# Substitutions in a nanobody against a plasmid stabilization protein

The surface covered by this nanobody is mostly helical, with a short stretch of strand at one edge, and mixes nonpolar side chains with charged ones. It belongs to a plasmid stabilization protein from Hyphomicrobiales. All structures and binding outcomes here are model predictions, not experimental measurements.

Target sequence: MRVELAAKAESDLRDIALFIAADNPARAMSFYEELETACLELARFPERFQVIHSSDGAEIRRRVYGKYVILYRFFKIRIVVLRVVRGSINLDALFDGSDSEI

Starting nanobody: QVQLVESGGGLVQAGGSLRLSCAASGATVSSLSMTWFRQAPGKEREFVAAVYRLFGSETYLPSVKGRFTISRDNAKNTVYLQMSSLKPEDTAVYYCGGYALGGPGPNDGDIYWGQGTQVTVSS

The two are predicted to dock like this:
Amino acid sequence: MRVELAAKAESDLRDIALFIAADNPARAMSFYEELETACLELARFPERFQVIHSSDGAEIRRRVYGKYVILYRFFKIRIVVLRVVRGSINLDALFDGSDSEI
Amino acid sequence: QVQLVESGGGLVQAGGSLRLSCAASGATVSSLSMTWFRQAPGKEREFVAAVYRLFGSETYLPSVKGRFTISRDNAKNTVYLQMSSLKPEDTAVYYCGGYALGGPGPNDGDIYWGQGTQVTVSS
């Protein structure tokens, strides 16, 4: 079982780390590792988290981690983390008819 | 005990290039998430770049993205910062840092810091 970060998820993690590093470099490094670990842990039971969007046969699932949510897809032997965003974000705004590629 | 020693700093003209080195001892660089910070006179320490150990992801300060590259050489147990297209605003002391899993908590300075190397970019 492989866990991959999509380009937007990598960018999300970088933005979170840059925001924290301005005031607390040690916490930026530790929190980045916490989020990476939470992404890797999806491989253990990839279907245990809630489906929040289903379109064109693609299911997007959500794992809550603190004030953030990890949005991912699981198919076959692969997990792709699509986004890591604040839990308060409007998830409906992330999706449209072609948003299976978010 | 983890120790980090920076080298490769110096004086360079604007538009020039330098490669900074950060030699590690007491741990392998592959077991650490590694970062570069910089501090100009009279300014706060500023994040420059990082490479994270679990996915190998790289992050860059936006003003250096595309000009600076962080990399590891596991055989030499060394992390590099390749700097190109240098600008006078890049002038600073550059510090290498390493984060080890299981180190002190976030509030204990759980990043192991080097002593720094001076980079001066002249017009």
């Amino acid at each position: 079982m492989r866990v991959e970060l999509a380009a937007k998820a990598e960018s999300d993690l970088r933005d979170i780390a840059l925001f924290i590093a301005a005031d607390n470099p040690a916490r930026a490094m530790s929190f980045y590792e916490e989020l990476e670990t939470a992404c890797l842990e999806l491989a253990r039971f990839p279907e245990r988290f809630q489906v929040i969007h289903s379109s064109d046969g693609a299911e997007i699932r959500r794992r809550v981690y603190g004030k953030y949510v990890i949005l991912y897809r699981f198919f076959k032997i692969r997990i792709v983390v699509l986004r890591v965003v604040r839990g308060s974000i409007n998830l409906d705004a992330l999706f449209d008819g072609s948003d299976s590629e978010i | 005990q983890v120790q980090l020693v920076e080298s490769g700093g110096g004086l360079v003209q604007a538009g020039g290039s330098l490669r900074l080195s950060c030699a590690a001892s007491g741990a392998t660089v592959s077991s650490l998430s590694m970062t570069w910070f910089r501090q100009a006179p009279g300014k706060e320490r500023e994040f420059v770049a990082a490479v994270y150990r679990l996915f190998g992801s790289e992050t860059y300060l936006p003003s250096v993205k595309g000009r600076f590259t962080i990399s590891r050489d596991n055989a030499k147990n060394t992390v590099y910062l390749q700097m190109s297209s240098l600008k006078p605003e890049d002038t600073a002391v550059y510090y290498c840092g390493g984060y080890a899993l299981g180190g002190p908590g976030p509030n204990d300075g759980d990043i192991y810091w080097g002593q720094g190397t001076q980079v001066t970019v002249s017009s």

Residues are numbered sequentially along each chain, not by an antibody scheme. Each trial modifies the parent, the best design so far, which is initially the starting nanobody.

## Trial 1: Y52V and R53K

With Y52V and R53K in CDR2, predicted binding is much weaker. In the parent, Y52 lies against target M29 and Y32, and R53 forms a salt bridge with target E33. The variant cannot be placed reliably. Valine's shorter reach or lysine's different hydrogen-bonding geometry could be responsible.

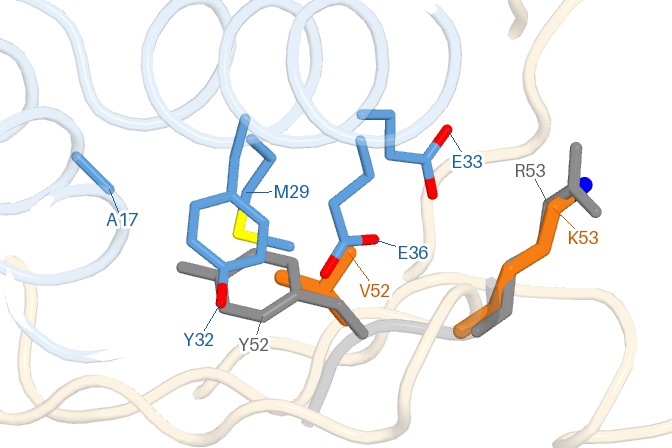
Y52V and R53K near target M29, Y32 and E33, with old side chains gray, new ones orange and target residues blue. Dashes in these pictures mark polar contacts in a single prediction; a bond that most other predictions lack is treated as absent in the text.

## Trial 2: M34R and T59D

Combining M34R in CDR1 with T59D in CDR2 makes the nanobody far less likely to bind, by the model. Originally M34 grazes target M29 and T59 rests on target R14. No dependable pose emerges. Position 34 usually faces a nanobody's core, where arginine may disturb the fold.

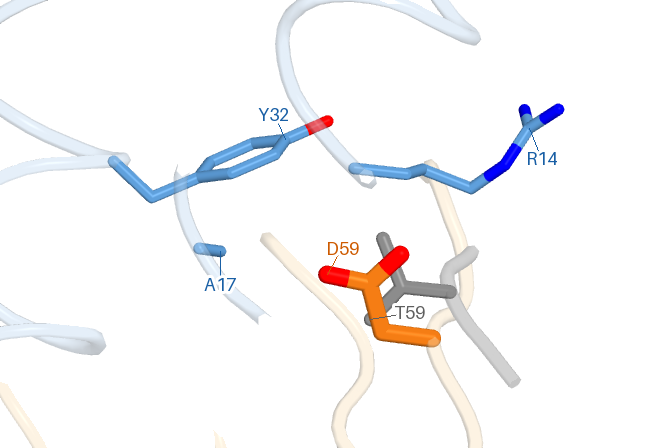
T59D with target R14, A17 and Y32.

## Trial 3: A100P

A100P in CDR3 is computed to be strongly unfavorable. Neither residue touches the target consistently, and a new hydrogen bond from binder S33 to target E33 does not explain the loss. Proline may force an unsuitable loop shape.

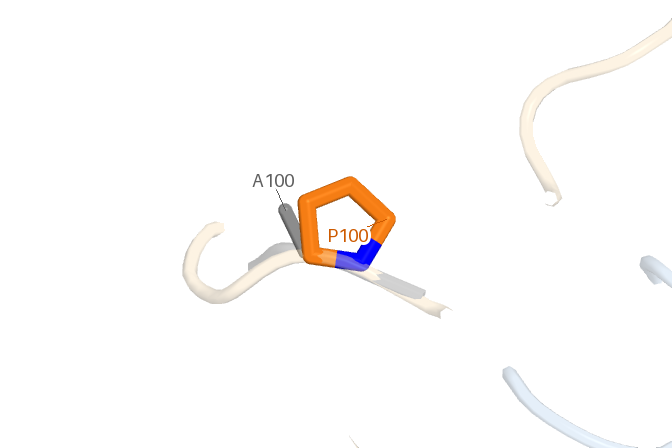
A100P, with no target residue close enough to draw.

## Trial 4: L54D and F55Y

L54D and F55Y in CDR2 are expected to reduce affinity sharply. The parent's L54 contacts target E36 and L40, while F55 nestles among V3, L5, E36, C39 and L40, with a backbone hydrogen bond to E36. The variant's pose is uncertain, but an acid beside E36 and a hydroxyl in this largely nonpolar patch are both plausible costs.

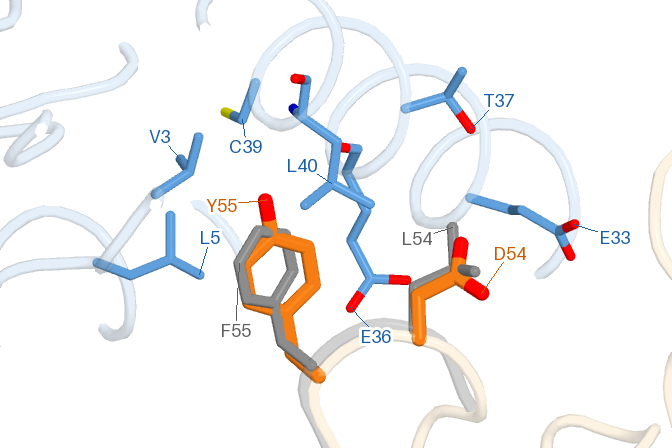
L54D and F55Y laid onto the parent's pose, near target V3, L5, E36, C39 and L40.

## Trial 5: L54T and I111F

Predicted affinity is lower with L54T in CDR2 and I111F in CDR3. Threonine keeps target E36 but loses L40, and phenylalanine keeps target A26 and M29 but loses P25. The R53 salt bridge and F55 backbone hydrogen bond also disappear, and new contacts with target Y32 and E33 apparently do not compensate.

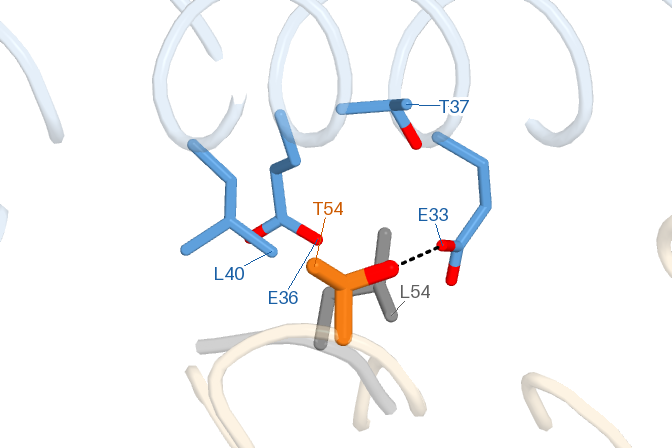
L54T with target E33, E36, T37 and L40.

## Trial 6: E58R

E58R in CDR2 leaves predicted binding about the same. The glutamate only brushes target R14 and the arginine makes no lasting contact, so charge here seems to matter little. The parent is unchanged.

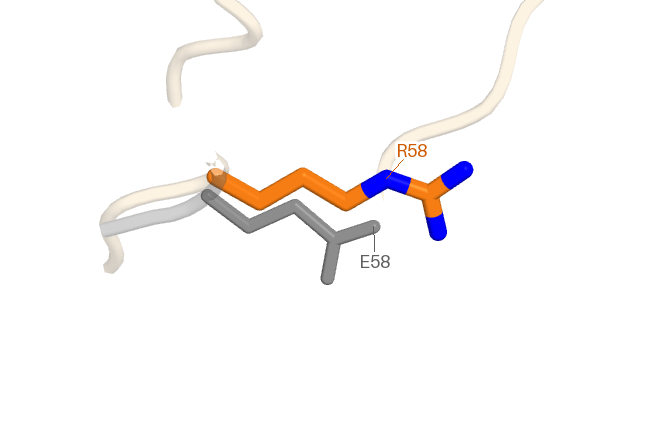
E58R, with no target residue within drawing range.

## Trial 7: Y99F and L101P

The CDR3 pair Y99F and L101P is computed to be neutral and is not kept. Phenylalanine covers target M29, S30 and E33 as tyrosine does, suggesting that the hydroxyl is dispensable. Position 101 skims target E33 either way.

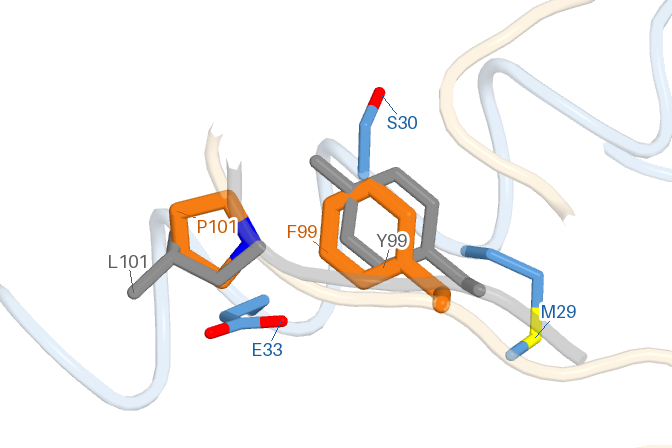
Y99F and L101P with target M29, S30 and E33.

## Trial 8: E58I

With E58I, predicted affinity is higher, and this variant becomes the parent. Isoleucine, like glutamate, makes only glancing contact with target R14, so the contacts do not explain the gain. Its β-branched side chain might steady the local backbone.

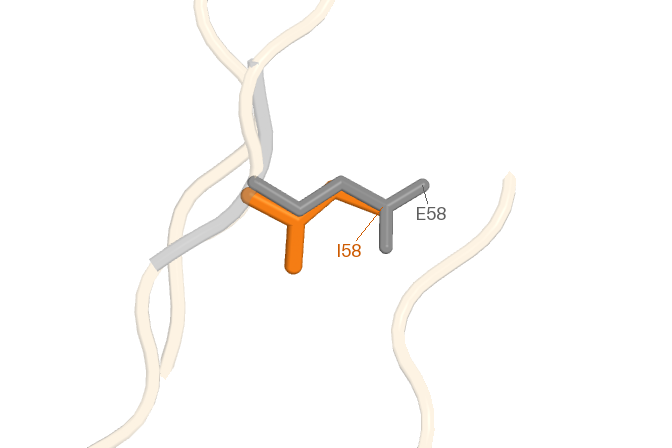
E58I, with no target residue near enough to show.

## Trial 9: I111L

I111L makes little difference to predicted affinity, and isoleucine stays. Both isomers rest on target A26 and M29. Framework K65 moves away from the like-charged target R14, without evident benefit.

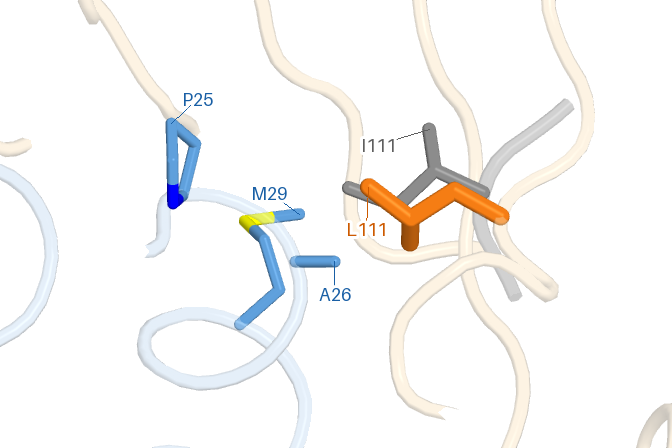
I111L with target P25, A26 and M29.

## Trial 10: Y52W and P104G

Predicted binding is stronger with Y52W in CDR2 and P104G in CDR3, and both are carried forward. In this parent Y52 packs only against target Y32, whereas the broader tryptophan also reaches A17 and M29. Position 104 stays clear of the target. Extra nonpolar packing is a plausible cause, although glycine's flexibility may contribute.

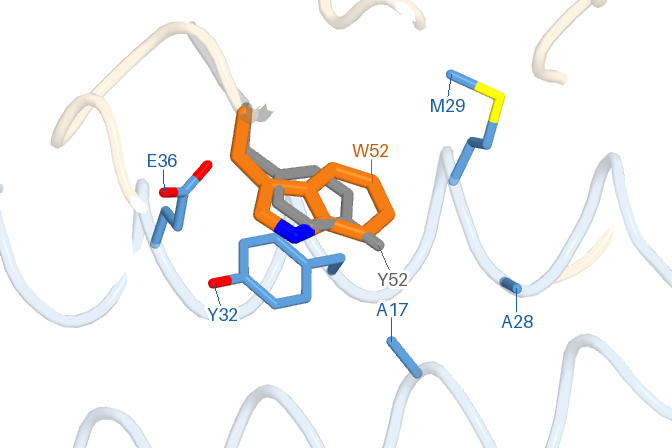
Y52W with target A17, M29 and Y32.

## Trial 11: S57D and L101Q

S57D in CDR2 and L101Q in CDR3 are expected to enhance affinity, and both join the parent. S57 only grazes the target, but aspartate packs against target Y32 and hydrogen-bonds to it, despite lying near the acidic E36. Glutamine retains leucine's contact with target E33 and adds a backbone hydrogen bond. Binder W52 also gains a hydrogen bond to Y32, and L54 reaches target T37. The new polar pairings probably outweigh the repulsion.

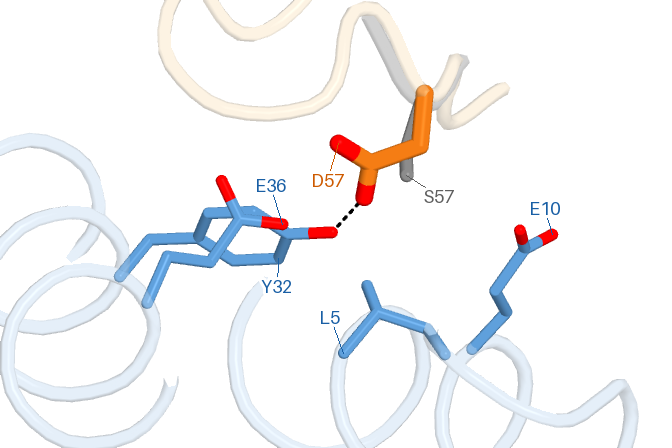
S57D with target L5, E10, Y32 and E36.

## Trial 12: L54Y and A100S

The model finds the nanobody much less likely to bind with L54Y and A100S. Tyrosine keeps leucine's contacts with target E33, E36 and L40 but loses T37, while position 100 still skims E33. Positions 54 and 55 gain backbone hydrogen bonds to E36, yet W52 loses its bond to target Y32 and Q101 its packing on E33. The bulkier ring may shift CDR2, though the serine could also be responsible.

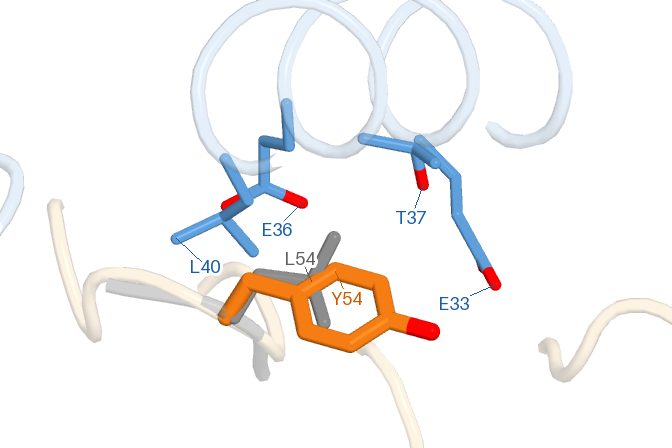
L54Y with target E33, E36, T37 and L40.

## Trial 13: Q101L and D108S

Q101L and D108S in CDR3 leave predicted affinity essentially level and are not adopted. Serine gives up a marginal contact with target A26. Leucine preserves both the packing and the backbone hydrogen bond to target E33, hinting that the gain in trial 11 owes more to D57 than to glutamine.

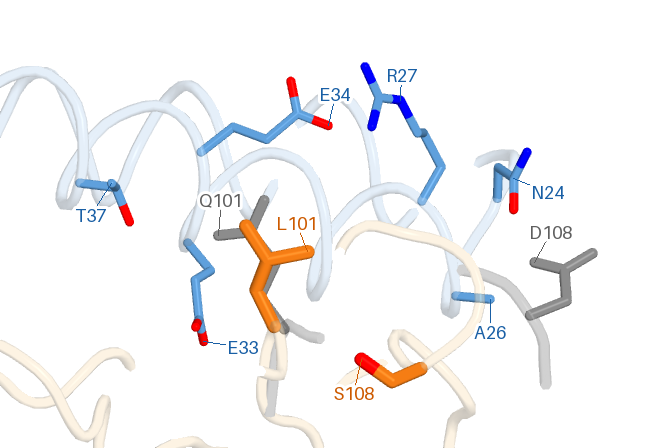
Q101L and D108S with target A26, E33 and their neighbors.

## Trial 14: T35Y

T35Y in CDR1 is computed to be unfavorable. Both residues contact target M29, but binder I111 now loses its hold on that methionine, while CDR3 picks up contacts with target R27 and E34. The large ring probably crowds the space around M29.

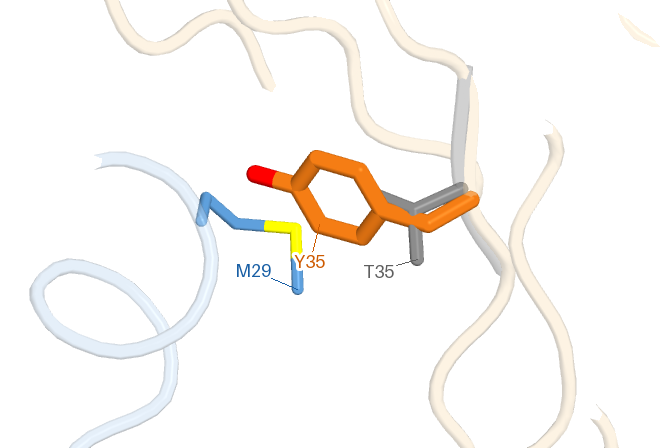
T35Y with target M29.

## Trial 15: W52F and Y99N

Predicted affinity is far lower with W52F and Y99N. Phenylalanine still contacts target M29 and Y32 but cannot make tryptophan's hydrogen bond. Asparagine scarcely reaches target M29, S30 and E33, all covered by tyrosine, and Q101 loses its packing on E33. Either substitution, or both, may account for the drop.

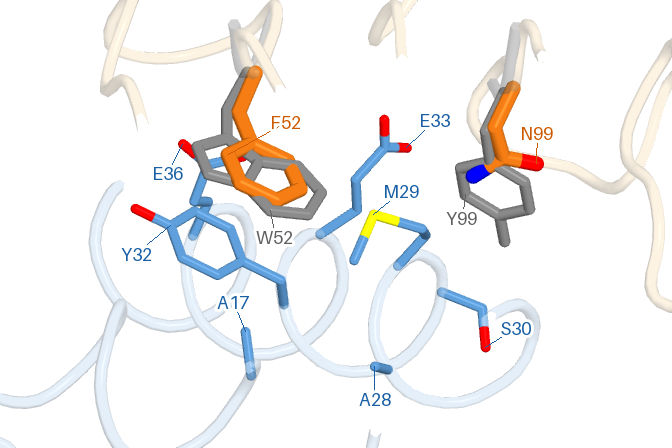
W52F and Y99N with target M29, S30, Y32 and E33.

## Trial 16: W52M and I111F

With W52M and I111F, predicted binding is about as strong as before, so the parent stands. Methionine loses the hydrogen bond to target Y32 but extends its packing from M29 and Y32 to E33 and E36. Binder T59 now bonds to Y32 instead. F111 contacts target A26 and M29, as isoleucine does. In hindsight, L54T and Y99N look the likelier liabilities in trials 5 and 15.

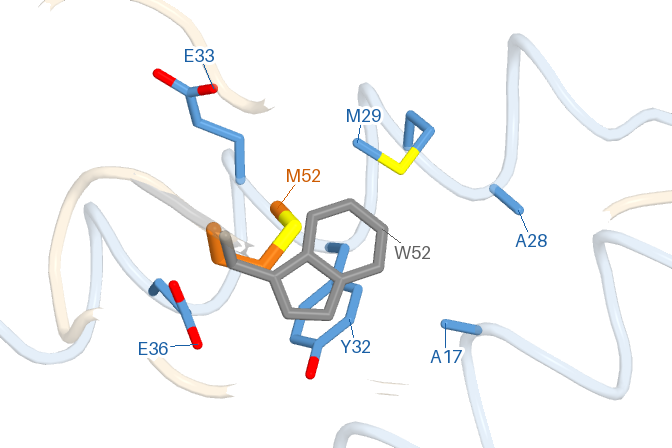
W52M with target M29, Y32, E33 and E36.

## Trial 17: T35S and Y99F

T35S and Y99F are expected to have little effect on affinity and are not retained. Serine still touches target M29, and phenylalanine again covers M29, S30 and E33. A small residue at 35 and a ring at 99 appear sufficient.

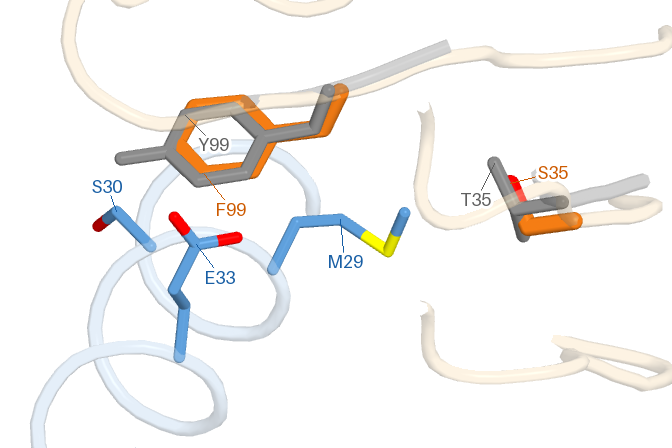
T35S and Y99F with target M29, S30 and E33.

## The final design

The best design comes from trial 11 and carries Y52W, S57D, E58I, L101Q and P104G. Its predicted binding is much stronger than the starting nanobody's, and its interface is modelled with confidence.

Final sequence: QVQLVESGGGLVQAGGSLRLSCAASGATVSSLSMTWFRQAPGKEREFVAAVWRLFGDITYLPSVKGRFTISRDNAKNTVYLQMSSLKPEDTAVYYCGGYAQGGGGPNDGDIYWGQGTQVTVSS

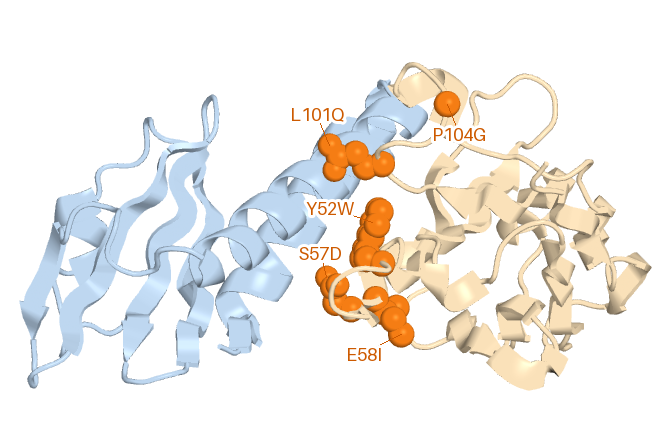
The final complex, with the target pale blue, the binder pale orange and side chains that differ from the start as orange spheres.

## What this target wants from a binder

The predictions favor nonpolar packing around target M29: a small residue at binder position 35, a large one such as tryptophan or methionine at 52, an aromatic ring at 99 and a hydrophobic residue at 111. They also favor keeping L54 and F55 against the patch around target L40, though neither is tested alone. Framework F37 and F47 cover target P25, L18 and A21.

The favored polar contacts are binder R53 with target E33, a backbone hydrogen bond from position 101 to E33, and hydrogen bonding to target Y32, supplied by W52 and D57. Isoleucine is preferred at 58, for unclear reasons.

The predictions argue against tyrosine at 35 and proline at 100. On the weaker evidence of paired substitutions, they also discourage valine at 52, asparagine at 99, charge at 34 or 59, and replacing L54 with aspartate, threonine or tyrosine.